# Shaping an antibody against an Oscillibacter ferredoxin

An isoleucine projects from a cysteine-rich loop of this Oscillibacter ferredoxin, offering a hydrophobic knob for an antibody Fv to grip. All structures and outcomes here come from computer prediction, and none is measured in an experiment.

Target: MRHTSLAAPFLWDGANFFQNRRNAMNATVNESCIGCGLCAGNCPEVFSMGDDGFAHGGEVPDGMLDAAQSARDECPVSAISIG

Starting Fv: VH: EVQLVQSGAEVKKPGASVKVSCKASGYSSRILYVYWVRQAPGQGLEWIGEIIAPLGIANFNEKFKSRATLTVDTSTSTAYLELSSLRSEDTAVYYCARDSASGYWGQGTLVTVSS VL: DIQMTQSPSSLSASVGDRVTITCKASQNIRYNLAWFQQKPGKAPKGLIYSASSLQSGVPSRFSGSGSGTDFTLTISSLQPEDFATYYCQQYYLSSTTFGQGTKVEIK

Structure prediction before any mutation:
């Protein structure tokens, strides 16, 4: 049986553990969304508009937290949570 | 899919009012956010205002603020634009649009203001 | 008020040409910019939102780019059905403004 590098599995697990702890910032858009599109224009790296006409969030990349928080704060119906 | 169907053409005299309707139809036809745009003959697009139905809040282009009223009737899934004190310069096609990101627009309503 | 300056006001091009239309905002609007196509007698049709996101059902020959104040709509290979007037729209905060439009004529 061909064995993959053990350092990579442990490093991946350890790196994922620390990265998940620090990068476990996700943006969610709740049912209050009105489909205005502001967040997708303020922070397209995190927010996009679906075919349903509403915004959807995702993982907040490194360096994008301030932009994602600004998009949250500018949502006219306060539909965005980051955590 | 959502379709926006607007009321028919109107002919008005100066000083009158007009009320244009915009009915959302199709599956999942709730109206939450609508904006209104007009286009005078041979001219570009001019924003009139928007309504955020859940909050009951409307925002207007300052040009129209004193004469325009935006409402939504959630029971009929219909948005309304009322424009008062009409002038010949108000002759235009009036459009409703659901939101900028989805690109859904009504078919337009021609309002003609003539003496 | 955020002013949107669109250029050129009109252009003529042949089928297959690459067409570029620009839109400049009077202040930073991030990516809150949309592009619309309008054919005579018809309502506008959305092409691009958030500066570069292609609307569903829009041909891949259309693309948008830019951020902040300078934005571009590109048609990589112009088709006969692309004869229309194109508008940019800013929707930053609780206001919106349209560019004056660019009429694209097919030779």
């Amino acid at each position: 049986m061909r064995h993959t590098s053990l350092a990579a599995p442990f490093l991946w697990d350890g790196a994922n553990f620390f990265q998940n702890r620090r990068n476990a910032m996700n943006a969610t858009v709740n049912e209050s969304c009105i489909g205005c599109g502001l967040c997708a224009g303020n922070c397209p790296e995190v927010f996009s508009m679906g075919d349903d006409g509403f915004a959807h969030g995702g993982e907040v990349p490194d360096g994008m937290l301030d932009a994602a928080q600004s998009a949250r704060d500018e949502c006219p119906v306060s539909a965005i949570s980051i955590g | 899919e959502v379709q926006l169907v607007q009321s028919g053409a109107e002919v008005k005299k100066p000083g009158a009012s007009v009320k244009v309707s915009c009915k959302a139809s199709g599956y999942s036809s709730r109206i939450l956010y609508v904006y209104w745009v007009r286009q005078a003959p041979g001219q570009g697009l001019e924003w009139i205002g928007e309504i955020i139905a859940p909050l009951g809040i409307a925002n207007f282009n300052e040009k129209f603020k004193s004469r325009a009223t935006l409402t939504v009737d959630t029971s009929t899934s219909t948005a309304y634009l009322e424009l008062s004190s009409l002038r010949s310069e108000d002759t235009a096609v009036y459009y409703c649009a659901r939101d900028s990101a989805s690109g859904y627009w009504g078919q337009g309503t021609l309002v003609t203001v003539s003496s | 008020d955020i002013q949107m300056t669109q250029s050129p006001s009109s252009l003529s091009a042949s089928v297959g040409d690459r067409v570029t239309i620009t839109c400049k905002a009077s202040q930073n609007i991030r990516y809150n910019l949309a592009w619309f196509q309008q054919k005579p007698g018809k309502a506008p049709k959305g092409l691009i939102y958030s500066a570069s996101s292609l609307q569903s059902g829009v041909p891949s020959r259309f693309s948008g780019s830019g951020s902040g104040t300078d934005f571009t709509l590109t048609i990589s290979s112009l088709q006969p059905e692309d004869f229309a007037t194109y508008y940019c729209q800013q929707y930053y905060l609780s206001s919106t403004t349209f560019g004056q439009g660019t009429k694209v004529e097919i030779k």

Residues are numbered sequentially along the heavy chain (HC), light chain (LC) and target. Initially, HC L32, Y33, I52 and P54 surround that isoleucine, target I34, while the LC covers the short helix around target G41. Each variant is compared with its parent, the best design so far.

## HC D99G, HC A101P and LC N32I

What follows from editing CDR-H3 and CDR-L1 together? The variant comes out ahead in the prediction and becomes the parent.

LC I32 gives up asparagine's hydrogen bond to target N42 but adds packing on L38, a natural hydrophobic partner, while still touching G41. HC G99 only grazes target G35, and HC P101 trades M49 for faint contact with C36 and G37. Elsewhere, HC Y104 gains a bond to the target D51 backbone, and LC L93 reaches L38 and P76. Better nonpolar packing may explain the result, though no edit is isolated.

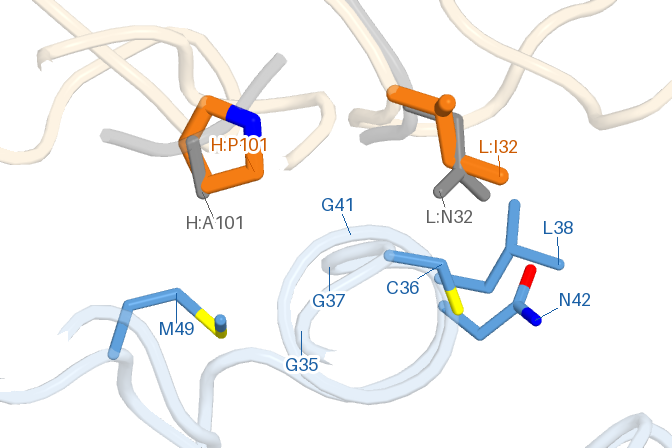
LC N32I and HC A101P near target G37, L38, G41 and M49, with old side chains gray, new ones orange and target residues blue. In every panel, a dashed line is a polar contact in that particular model; the discussion ignores those that don't recur across predictions.

## HC L32P and LC S53K

How do a CDR-H1 proline and a CDR-L2 lysine fare? Predicted binding is improved, and both edits are carried forward.

HC P32 keeps leucine's packing on target I34 and F54 and may stiffen the loop. LC S53 had no steady contact, whereas lysine lies on target P44 and hydrogen-bonds to the P44 and F47 backbone, where carbonyls suit its amino group. HC R30 also gains packing on target F54, and HC R98 a bond to the D52 backbone.

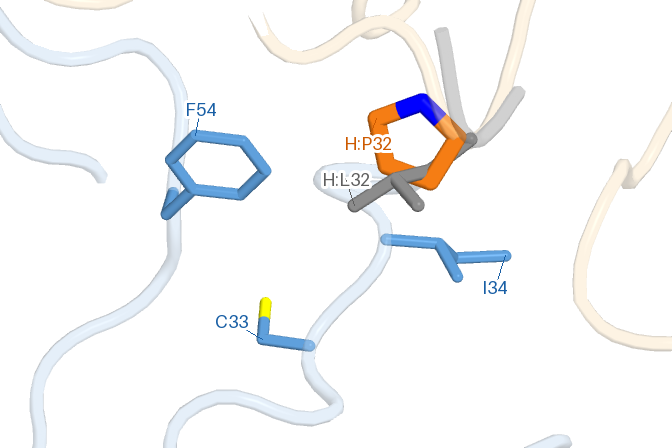
HC L32P beside target C33, I34 and F54.

## HC R30S, HC Y33K and LC Y49K

What if serine replaces an arginine and lysines replace two tyrosines? The variant is predicted to bind far worse.

No reliable complex emerges. In the parent, HC R30 bonds to the target E31 backbone, HC Y33 rests on I34 and C36, and framework LC Y49 covers S48 and M49, bonding to the M49 backbone. Serine lacks the reach, and charged lysines probably suit those largely nonpolar surfaces poorly.

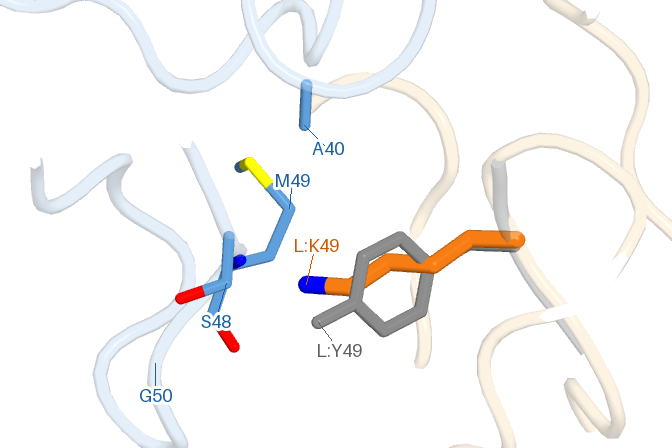
LC Y49K, laid onto the parent's pose, near target S48 and M49.

## HC R30K, HC G99P and LC R30Y

Can both arginines change alongside a CDR-H3 glycine? This combination underperforms badly in silico.

Its placement is uncertain, so explanations rest on the parent. Lysine keeps the charge of HC R30 without its flat guanidinium, proline restricts the backbone beside target G35, and tyrosine alters the LC contact with target N42. Any of these could be responsible.

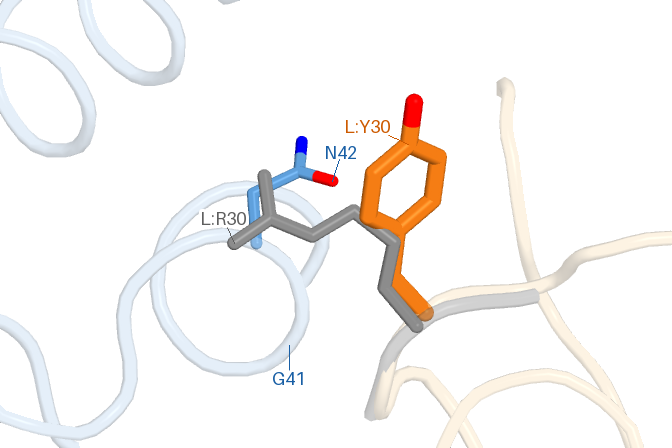
LC R30Y, laid onto the parent's pose, near target G41 and N42.

## HC L55F and LC S50D

What do an extra ring and an extra acid bring? They bring a large predicted loss.

The model cannot settle on a binding mode. HC L55 had packed on target V77, where phenylalanine may be too bulky. LC S50 had bonded to the target A40 backbone, and aspartate cannot ordinarily donate a hydrogen bond to a carbonyl.

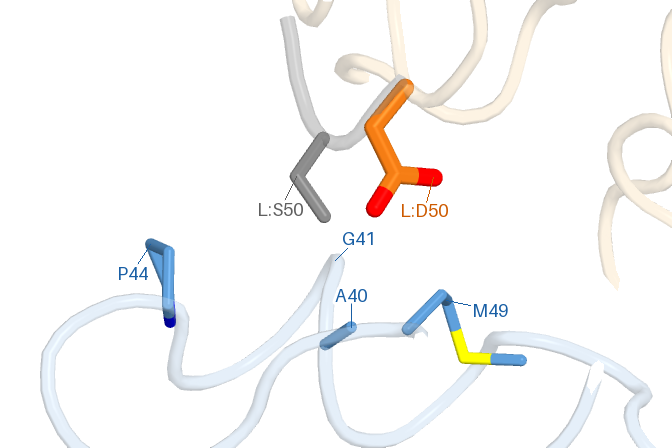
LC S50D near target A40, G41 and P44.

## HC G56D, LC K53R and LC Y92I

How does a swap of basic residues fare alongside edits in CDR-H2 and CDR-L3? Predicted binding is essentially unchanged, so the parent stays.

LC R53 retains the bond to the target P44 backbone, losing the F47 bond and the packing on P44. HC 56 has no steady contact either way, and LC 92 only brushes target L38 before and after, suggesting some freedom at both.

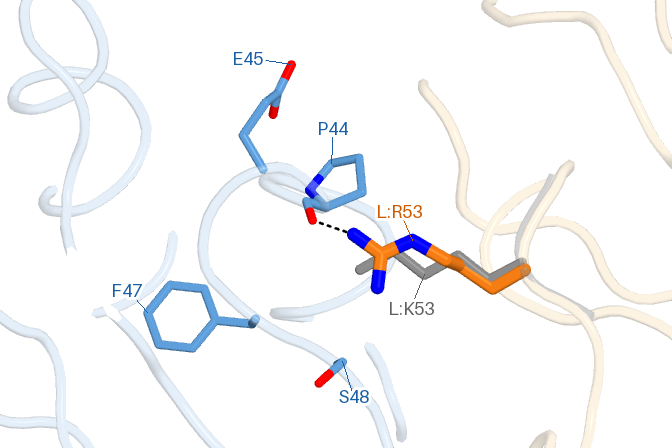
LC K53R near target P44 and F47.

## HC P101Y, LC Y31W and LC Y49R

What happens with larger rings and a framework arginine? The variant falls far behind in the prediction.

No dependable pose is found. In the parent, HC P101 packs on target G37 and M49, while LC Y31 lies on G41 and P44 and bonds backbone to backbone with G41. Larger rings may crowd these close fits, and arginine puts charge beside target M49.

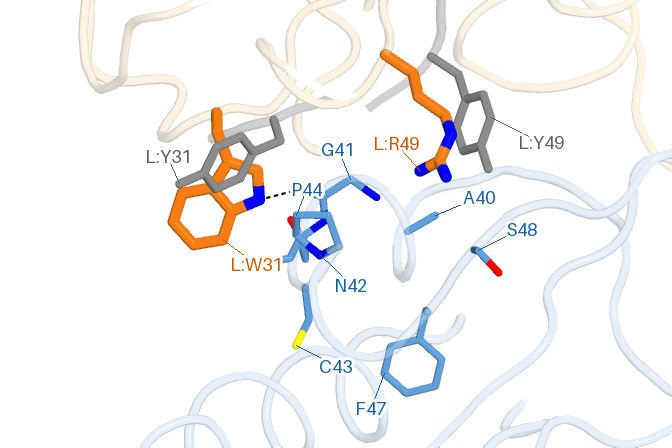
LC Y31W and Y49R near target G41, P44 and S48.

## HC S28T, HC R30Y and LC S56G

Where do a tyrosine and two small substitutions lead? Predicted binding is sharply reduced.

HC Y30 loses arginine's bond to the target E31 backbone and barely reaches F54. The other edits remove faint contacts, HC 28 with target D52 and F54 and LC 56 with D51. Losing the arginine is the likeliest cause, though it is not tested alone.

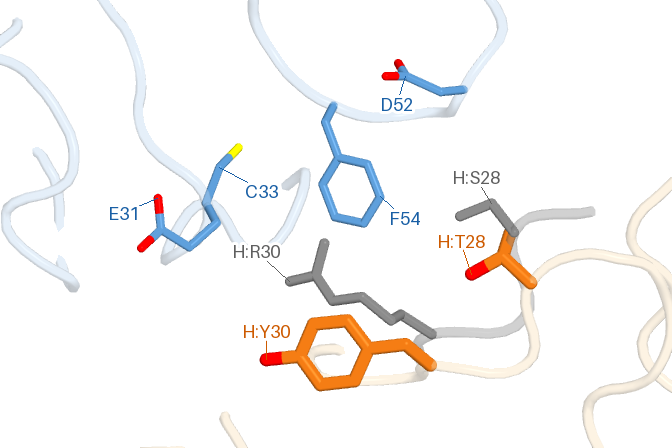
HC R30Y and S28T near target E31, D52 and F54.

## HC R30M, LC S50Y and LC Y91H

Can methionine, tyrosine and histidine fill these positions? The result is a steep predicted loss.

The complex is not convincingly placed. Methionine cannot make the HC R30 bond to target E31, tyrosine may not fit where LC S50 meets target A40, and histidine offers target G37 a smaller, more polar ring than LC Y91.

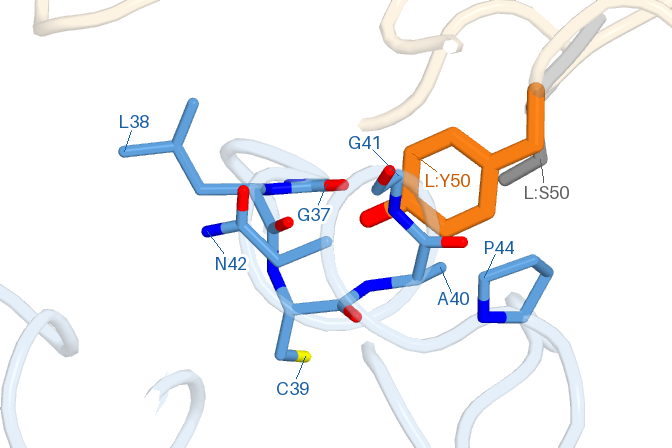
LC S50Y, laid onto the parent's pose, near target A40 and G41.

## HC I31L and HC A58T

What do modest edits in CDR-H1 and CDR-H2 achieve? The variant comes out level in the prediction and is not kept.

Neither position touches the target steadily, before or after, which probably explains the indifference.

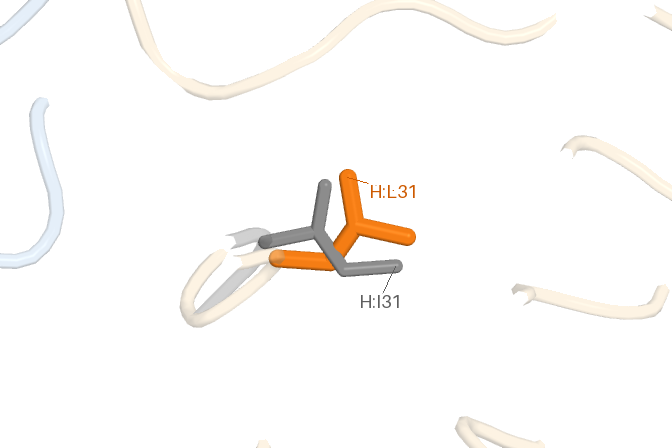
HC I31L, with no target residue close enough to draw.

## HC P32Y, HC P54Y and HC G99H

What if aromatic rings replace two prolines and a glycine? The variant is predicted to bind much worse.

Its docking is unresolved. Both HC prolines had packed on target I34, and HC G99 had skimmed G35. Added bulk and altered backbone preferences could spoil the fit around this loop.

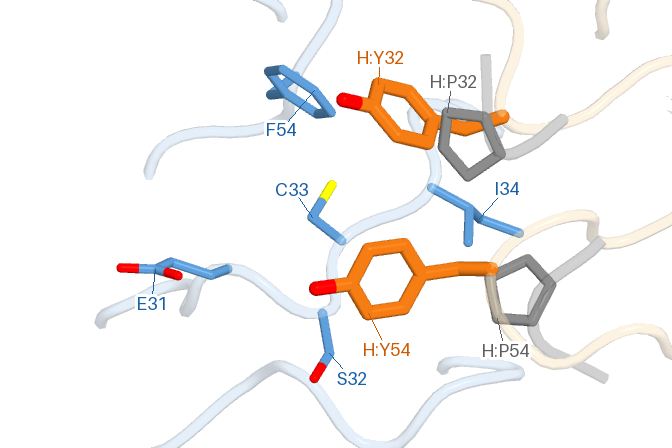
HC P32Y and P54Y near target I34 and F54.

## HC Y33W and LC Y31S

How does enlarging one tyrosine while shrinking another play out? It underperforms by a wide margin in silico.

HC W33 keeps target I34 and C36 and adds G35. LC S31, however, loses the backbone bond to target G41 and the packing on P44, and LC L93 leaves L38 and P76. New contacts, HC Y104 packing on target D51 and LC S50 bonding to the G41 backbone, apparently do not compensate. The weakened LC grip is a plausible cause.

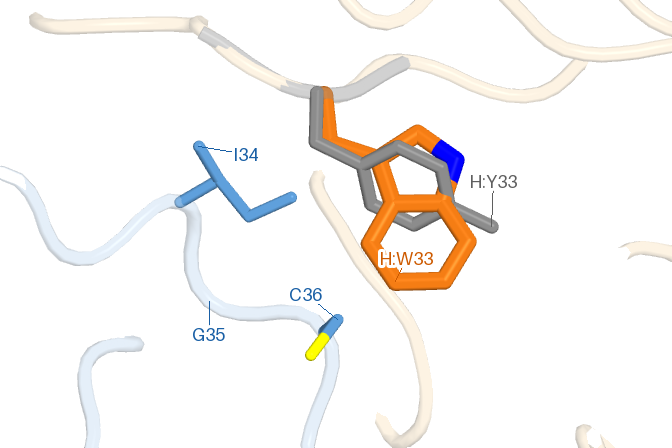
HC Y33W beside target I34, G35 and C36.

## HC S28G and HC Y33F

What does removing two hydroxyls do? Predicted binding stays about the same, and the parent is retained.

HC F33 packs on target I34 and C36 as tyrosine does, suggesting that the hydroxyl is dispensable. HC G28 sheds only glancing contacts with target D52 and F54.

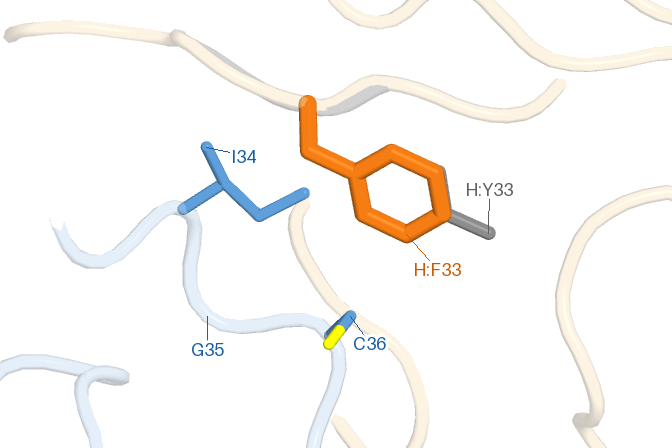
HC Y33F beside target I34, G35 and C36.

## HC Y33H and LC Y49E

Can histidine and glutamate stand in for tyrosines? The variant lands well behind in the prediction.

No trustworthy arrangement appears. Both edits put more polar groups against hydrophobic surfaces, target I34 for HC 33 and target M49 for LC 49, where shedding water is probably costly.

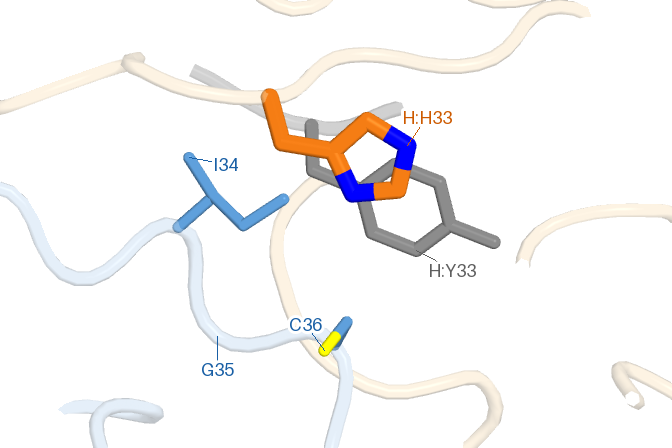
HC Y33H beside target I34, G35 and C36.

## HC P54D, HC G99N and LC K53T

What comes of three short polar side chains? Predicted binding is greatly reduced.

HC N99 gains packing on target C36 and a bond to its backbone. But HC D54 leaves target I34, LC T53 loses P44 and F47, and HC R98 loses its bond to D52. These losses seem to outweigh the addition.

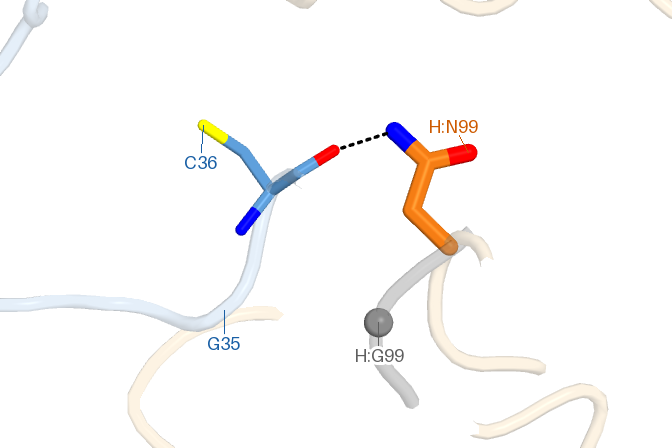
HC G99N near target G35 and C36.

## The resulting design

The best design is the second variant, carrying HC L32P, D99G and A101P with LC N32I and S53K. It is predicted to bind far better than the starting Fv, with a confidently modelled interface.

Final Fv: VH: EVQLVQSGAEVKKPGASVKVSCKASGYSSRIPYVYWVRQAPGQGLEWIGEIIAPLGIANFNEKFKSRATLTVDTSTSTAYLELSSLRSEDTAVYYCARGSPSGYWGQGTLVTVSS VL: DIQMTQSPSSLSASVGDRVTITCKASQNIRYILAWFQQKPGKAPKGLIYSASKLQSGVPSRFSGSGSGTDFTLTISSLQPEDFATYYCQQYYLSSTTFGQGTKVEIK

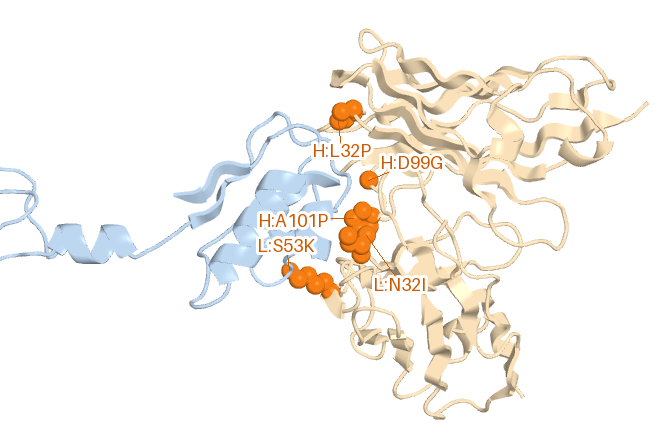
The whole final complex, with the target pale blue, the binder pale orange and side chains that differ from the start as orange spheres.

## What this target wants

The predictions favor a snug nonpolar cradle for target I34, formed by HC P32, I52, P54 and tyrosine or phenylalanine at HC 33, with HC L55 on target V77. They also favor hydrophobic LC I32 and L93 on target L38, and LC tyrosines 31, 49 and 91 over target G41, M49 and G37.

The hydrogen bonds go to the target's backbone. HC R30 and R98 reach target E31 and D52, HC Y104 reaches D51, small LC S50 meets A40, and lysine or arginine at LC 53 reaches P44.

Because edits always come in groups, the cautions are inferences. The predictions disfavor replacing HC R30, putting charge at LC 49 or polar groups against target I34, and adding bulk at HC 99, HC 101 or LC 50.